# Changing a minibinder against a DUF3006 domain-containing protein

Target, a DUF3006 domain-containing protein from Eubacteriales: MSVSLVFVNNKIEFRYVSDQNKIFIFDLKNDKALPTYLLPAKSTELDKSTFIDICLNIRKQIDKGRHTLKQSKDTI

Starting minibinder: NKYIRMTLEIVIRRELDENGNYYLRVEFTITEEIVDEDEDDNIKMIFRATFTVADSLDGLLEAIRMFKRMVQ

In silico complex, binder last:
């Protein structure tokens, strides 16, 4: 059995897949990916409330401008 | 006025494996939306969980148990 979790809040999408130890983050307003968030090593399972709490904390950092990608001007 | 809207989607596909044999792929998707009717963009949060099960009755039963835990 494979599990994926998605949380969307104010045009930011957070995506987790059970066999990966990270959260993928997408800015839906600007249609671009933001830096992935690395979960602590050996997190066993990510339940709904824990996942949402992590996403909301990341959202606070994004709102402060601390979790953003540099825009590429040519090729990066 | 805020409320929670929940949906369950079940998708069953017959797919071919690498040897040309058919198998069933079952996806359970639970979507939970927090709706605020007092605002123009009234959907505030979406949570979605997808459980992918292949060719297993036991896996289907486990997915149903996980769904029950999430709706409580």
């Amino acid at each position: 059995m494979s599990v994926s979790l998605v949380f969307v809040n104010n045009k930011i999408e957070f995506r987790y897949v059970s066999d990966q130890n990270k959260i993928f983050i997408f800015d839906l307003k600007n249609d671009k990916a933001l830096p992935t968030y690395l979960l602590p090593a050996k997190s066993t399972e990510l339940d709904k409330s824990t996942f949402i709490d992590i996403c909301l904390n990341i959202r606070k950092q994004i709102d402060k401008g601390r979790h953003t990608l540099k825009q590429s001007k040519d090729t990066i | 006025n805020k409320y929670i809207r929940m949906t369950l989607e079940i998708v069953i596909r017959r797919e071919l494996d690498e040897n040309g044999n058919y198998y069933l792929r079952v996806e359970f998707t639970i979507t939970e939306e927090i709706v605020d009717e007092d605002e123009d963009d009234n959907i505030k949060m979406i949570f979605r969980a997808t459980f992918t099960v292949a060719d297993s009755l036991d896996g289907l039963l486990e997915a149903i148990r996980m769904f029950k835990r999430m709706v409580q």

All structures and shifts in binding described here were predicted computationally, and none was measured in an experiment.

## Step 1: I46V + F51N

With I46V + F51N, computed binding went down sharply, and the starting design remained the parent. Both positions lay in the binder's third strand, where I46 had paired backbones with target V8 and packed against it, while F51 had rested on target V3. Afterward the binder could not be placed reliably. Both changes removed nonpolar surface, a plausible cause, but their effects could not be separated.

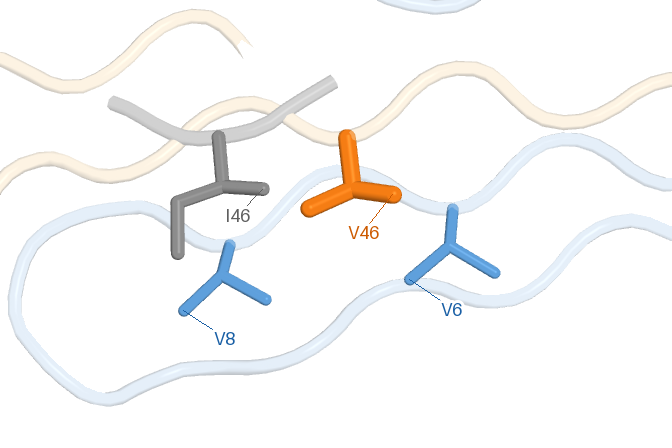
I46V beside target V6 and V8, with the old side chain gray, the new one orange and target residues blue. Only one of the repeated predictions is pictured each time, with dashes for its possible hydrogen bonds; the description keeps to bonds found in a majority of the models.

## Step 2: K44S

K44S left computed binding about level and was not kept. In the third strand, lysine and serine alike only grazed target V8, N9 and N10, suggesting that the long, charged side chain contributed little.

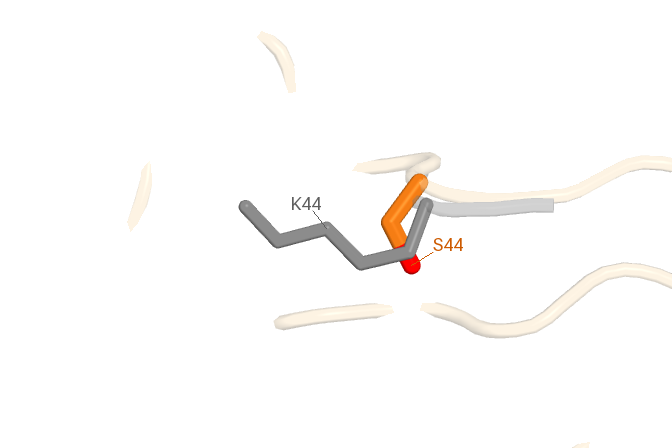
K44S, with no target residue near enough to show.

## Step 3: R48F + T50Y

Computed binding went down with R48F + T50Y, so the parent stayed. Binder R48 and T50 had formed backbone hydrogen bonds with target V6 and S4, joining strand to strand. The variant had no dependable bound pose. Two bulky aromatic rings may have disturbed that pairing, though neither was tested alone.

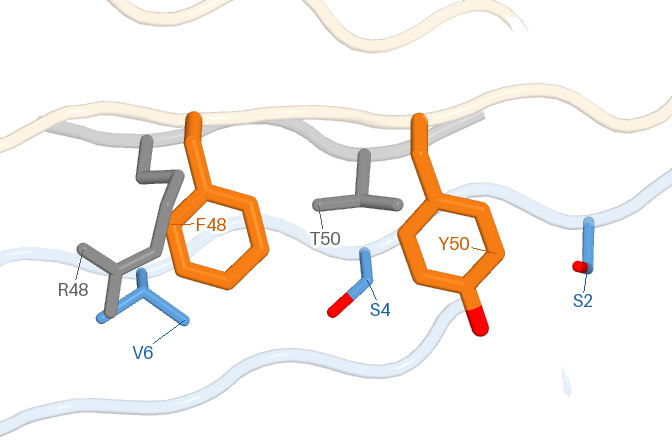
R48F + T50Y near target S2, S4 and V6.

## Step 4: R48K

R48K made no appreciable difference to computed binding and was set aside. The lysine kept the positive charge and packed against target V6, where arginine had made a backbone hydrogen bond. Binder I46 and E62 lost their packing with target V8 and M1, and binder T52 lost its backbone bond to target S2. The contacts did not explain why these losses were tolerated.

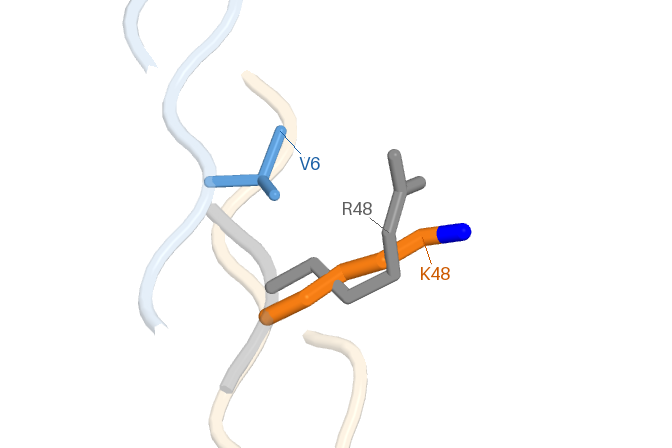
R48K next to target V6.

## Step 5: M45Q

With M45Q, computed binding went up, and this variant became the parent. Methionine in the third strand had packed against target F7. Glutamine preserved that contact and added a hydrogen bond to target N9. Similar in length but tipped with a polar amide, it probably suited a site offering both an aromatic ring and a polar partner.

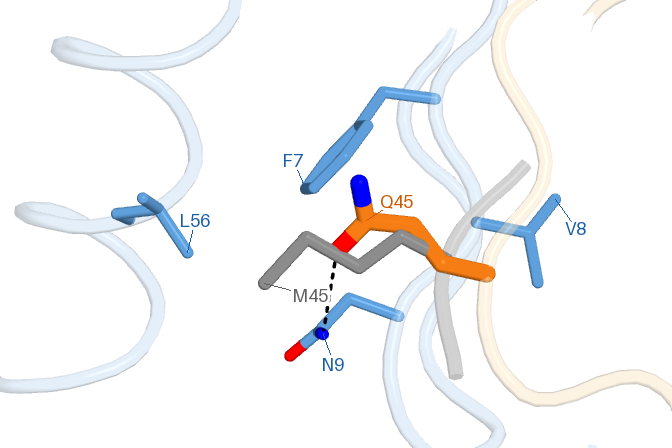
M45Q among target F7, V8, N9 and L56.

## Step 6: V53F

V53F sent computed binding down and was dropped. Both side chains touched target M1 from the third strand, but binder E62 now lost its contact with M1. Two salt bridges also disappeared, from binder E32 to target K48 and from binder D41 to target K11. The larger ring may have shifted how the binder sat.

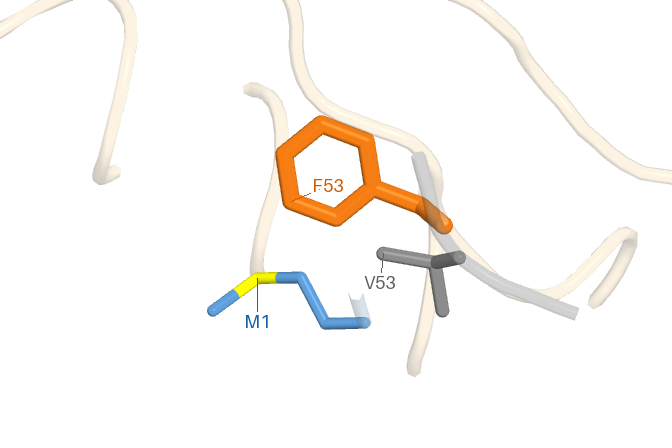
V53F beside target M1.

## Step 7: R69K

Computed binding held steady with R69K, and the parent kept arginine. Neither side chain at this helix position made a lasting target contact in this background, consistent with a neutral exchange of one positive residue for another.

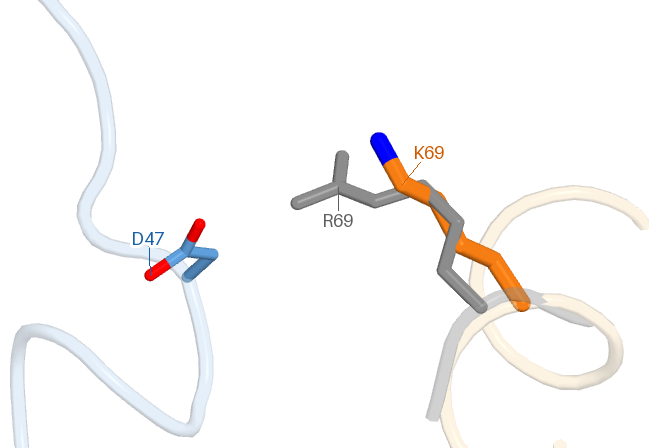
R69K near target D47.

## Step 8: K44S

K44S, now made on the parent carrying Q45, again left computed binding essentially unchanged and was not adopted. Either residue merely brushed target V8, N9 and N10. The salt bridge between binder D41 and target K11 vanished, suggesting that it was dispensable.

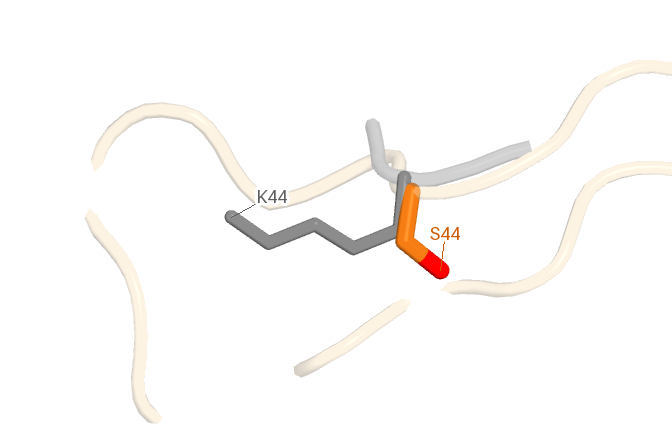
K44S on the Q45 parent, with no target residue within drawing range.

## Step 9: N42D + M66I

After N42D + M66I, computed binding went up substantially, and both changes joined Q45 in the new parent. Loop position 42 had no stable target contact before or after, while helix position 66 packed against target M1 in both forms.

The contacts shifted elsewhere. Binder T52 gained hydrogen bonds to the backbone and side chain of target S2, and binder R69 formed a salt bridge with target E45. Binder D41, F47 and E62 lost contacts with target K11, I52 and M1, respectively. The stiffer, branched isoleucine may have reseated the helix, or aspartate may have altered the loop, but neither could be given sole credit.

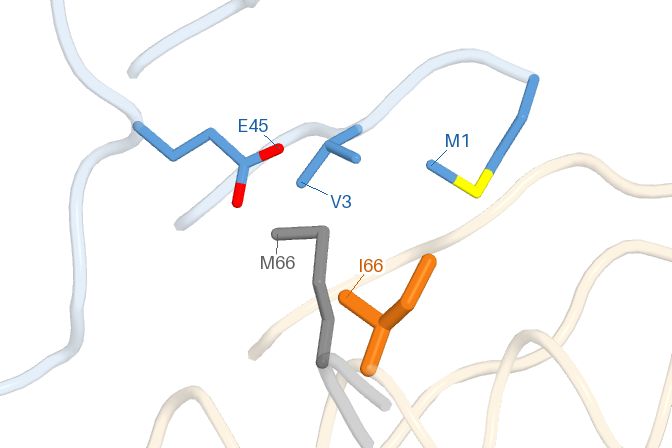
M66I with target M1, V3 and E45.

## Step 10: F47Y + M70Y

F47Y + M70Y drove computed binding far down, and neither change was kept. Binder F47 had packed against target L5, K48 and F51, and tyrosine exchanged the last of these for target I52. In the helix, M70 had packed against target L5 and D47 and made a backbone hydrogen bond with target K48, whereas Y70 only skimmed target L46, D47 and K48. The bonds recently gained by binder T52 and R69 also disappeared. A hydroxyl in a largely nonpolar site and a rigid ring replacing flexible methionine were both plausible causes.

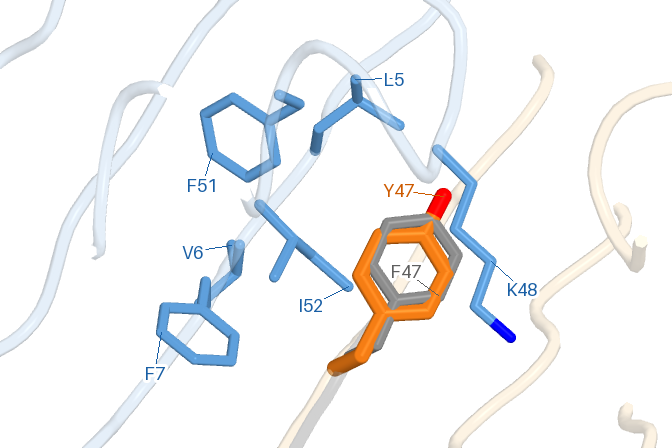
F47Y amid target L5, K48, F51 and I52.

## Step 11: F47Y + V53L

Computed binding went down steeply with F47Y + V53L, leaving the parent in place. Binder Y47 retained phenylalanine's partners and added target I52. Binder L53 packed against target M1, which valine had scarcely reached in this parent. Binder F51 also gained contact with M1, while I66 lost it and T52 lost its extra bonds to target S2. Leucine may have competed with the helix for M1, although the tyrosine shared with step 10 was equally suspect.

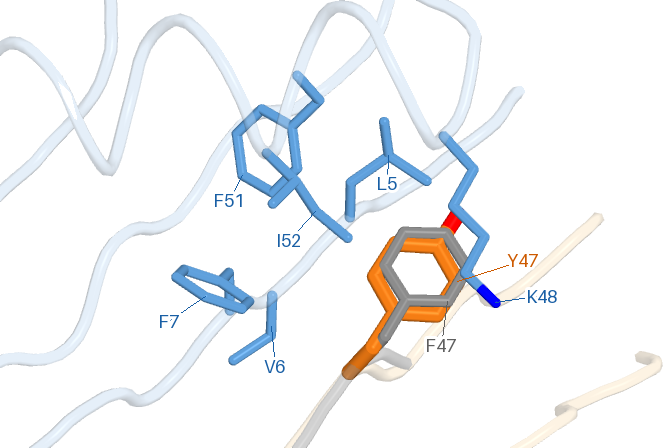
F47Y from the pair with V53L, near target L5, K48, F51 and I52.

## Step 12: Q45M + I66M

Restoring two methionines with Q45M + I66M brought computed binding down by a wide margin, so Q45 and I66 stayed. Packing against target F7 and M1 persisted, but the hydrogen bond to target N9 was lost. This agreed with step 5 and indicated that binder D42 alone could not sustain the parent's predicted binding.

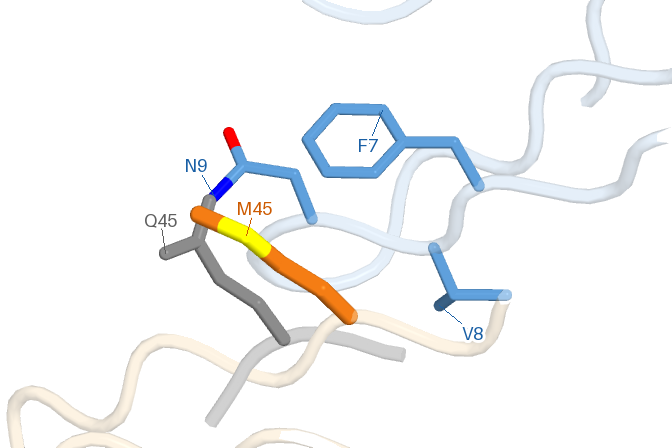
Q45M beside target F7, V8 and N9.

## Step 13: Q45E + T52Y

With Q45E + T52Y, computed binding stayed about the same, and the parent was retained. Glutamate, like glutamine, packed against target F7 and hydrogen-bonded to target N9, suggesting that an acceptor at this reach was what mattered. Binder Y52 kept the backbone pairing with target S2 but replaced threonine's additional hydrogen bonds with packing. Those bonds appeared replaceable, though the two changes could have offset each other.

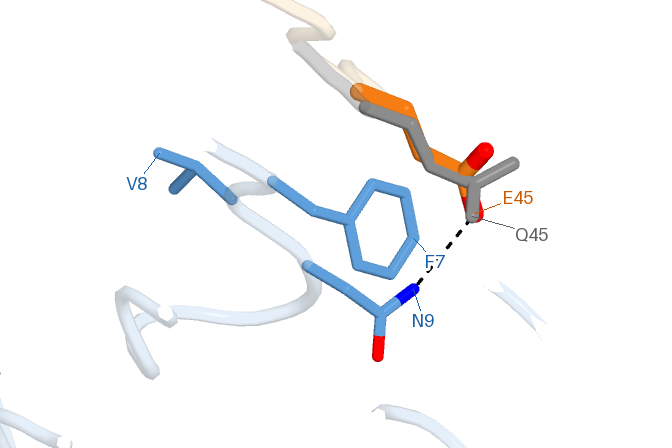
Q45E facing target F7, V8 and N9.

## Step 14: I46V + T52L

I46V + T52L took computed binding a long way down and was discarded. Valine retained both kinds of contact with target V8, while leucine kept only the backbone pairing with target S2. Farther away, binder M70 lost its hold on target L5, D47 and K48, hinting that the helix had moved. I46V had now appeared in two large declines, but never by itself.

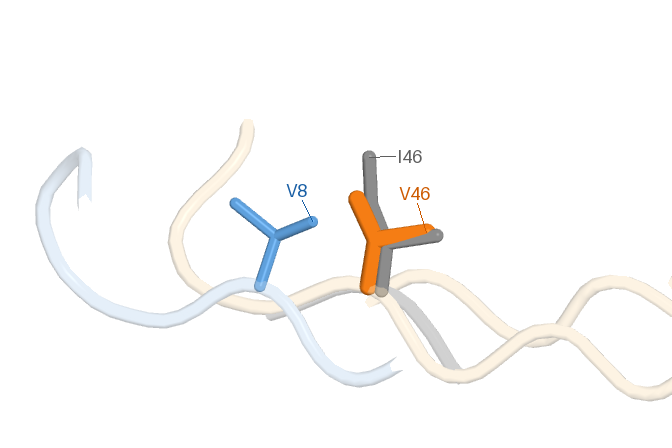
I46V against target V8.

## Step 15: I10V + V71T

Computed binding went down markedly with I10V + V71T, and the parent stood. Position 10, in the first strand, made no consistent target contact with either side chain. Helix residue V71 had packed against target K48, a contact that the similarly shaped but polar threonine did not maintain. Binder F47 also lost target F51, and binder T52 its extra bonds to target S2. Either added polarity at 71 or looser packing within the binder at 10 might have been responsible.

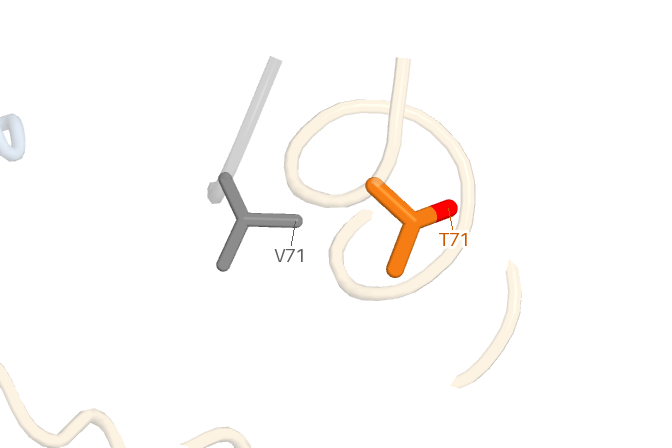
V71T, with the old binder overlaid on the new pose and no target residue close enough to show.

## Step 16: F47E + R69H

F47E + R69H pushed computed binding down heavily and was rejected. Binder F47 had nestled against target L5, K48 and F51, and binder R69 had formed a salt bridge with target E45. No trustworthy pose emerged for the variant. Burying glutamate's charge would probably have been costly, and the shorter, mostly neutral histidine was unlikely to preserve the bridge.

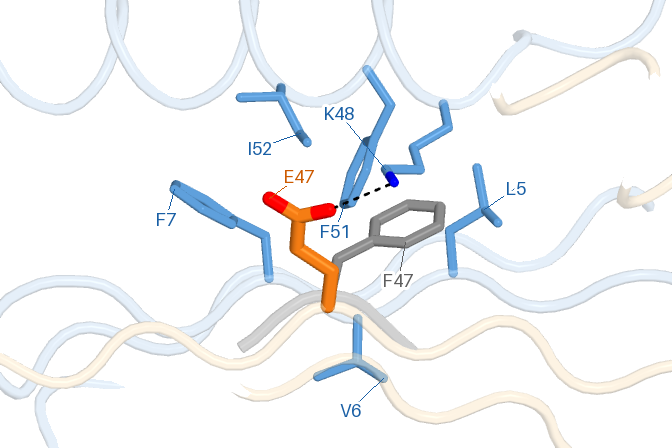
F47E near target L5, K48, F51 and I52.

## The final design: N42D + M45Q + M66I

The best design overall came from step 9, with computed binding far above that of the start.

Final sequence: NKYIRMTLEIVIRRELDENGNYYLRVEFTITEEIVDEDEDDDIKQIFRATFTVADSLDGLLEAIRIFKRMVQ

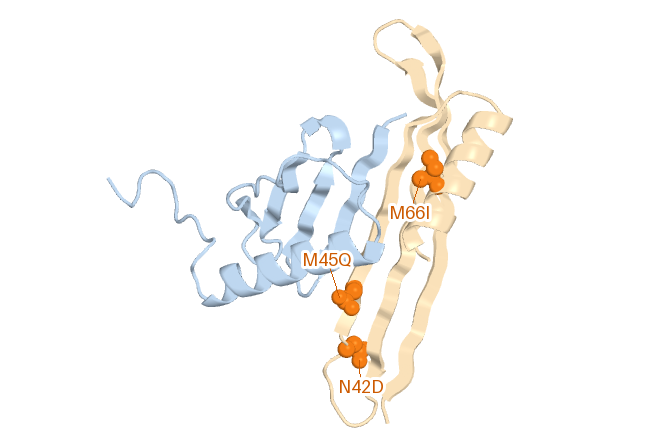
The final complex, with the target pale blue, the binder pale orange and side chains that differ from the start as orange spheres.

## What the predictions favored

The predictions favored a binder strand paired along the target's strand, with backbone hydrogen bonds from binder positions 46, 48, 50 and 52 to target V8, V6, S4 and S2. The favored design presented isoleucine at 46, phenylalanine at 47 against target L5, K48 and F51, and phenylalanine at 51 against target V3. Position 45 gave the clearest lesson, preferring a side chain such as glutamine that could both lie against target F7 and hydrogen-bond to target N9.

The binder's helix supplied the rest, with nonpolar I66, M70 and V71 against target M1, L5 and K48, and positive R69 opposite target E45. Binder position 44 tolerated serine, and 48 tolerated lysine.

The predictions disfavored a bulky ring at binder position 53. On evidence from paired changes only, they also argued against added polarity at 47, 51 or 71, a shorter side chain at 46, tyrosine at 70, and aromatic rings at both 48 and 50.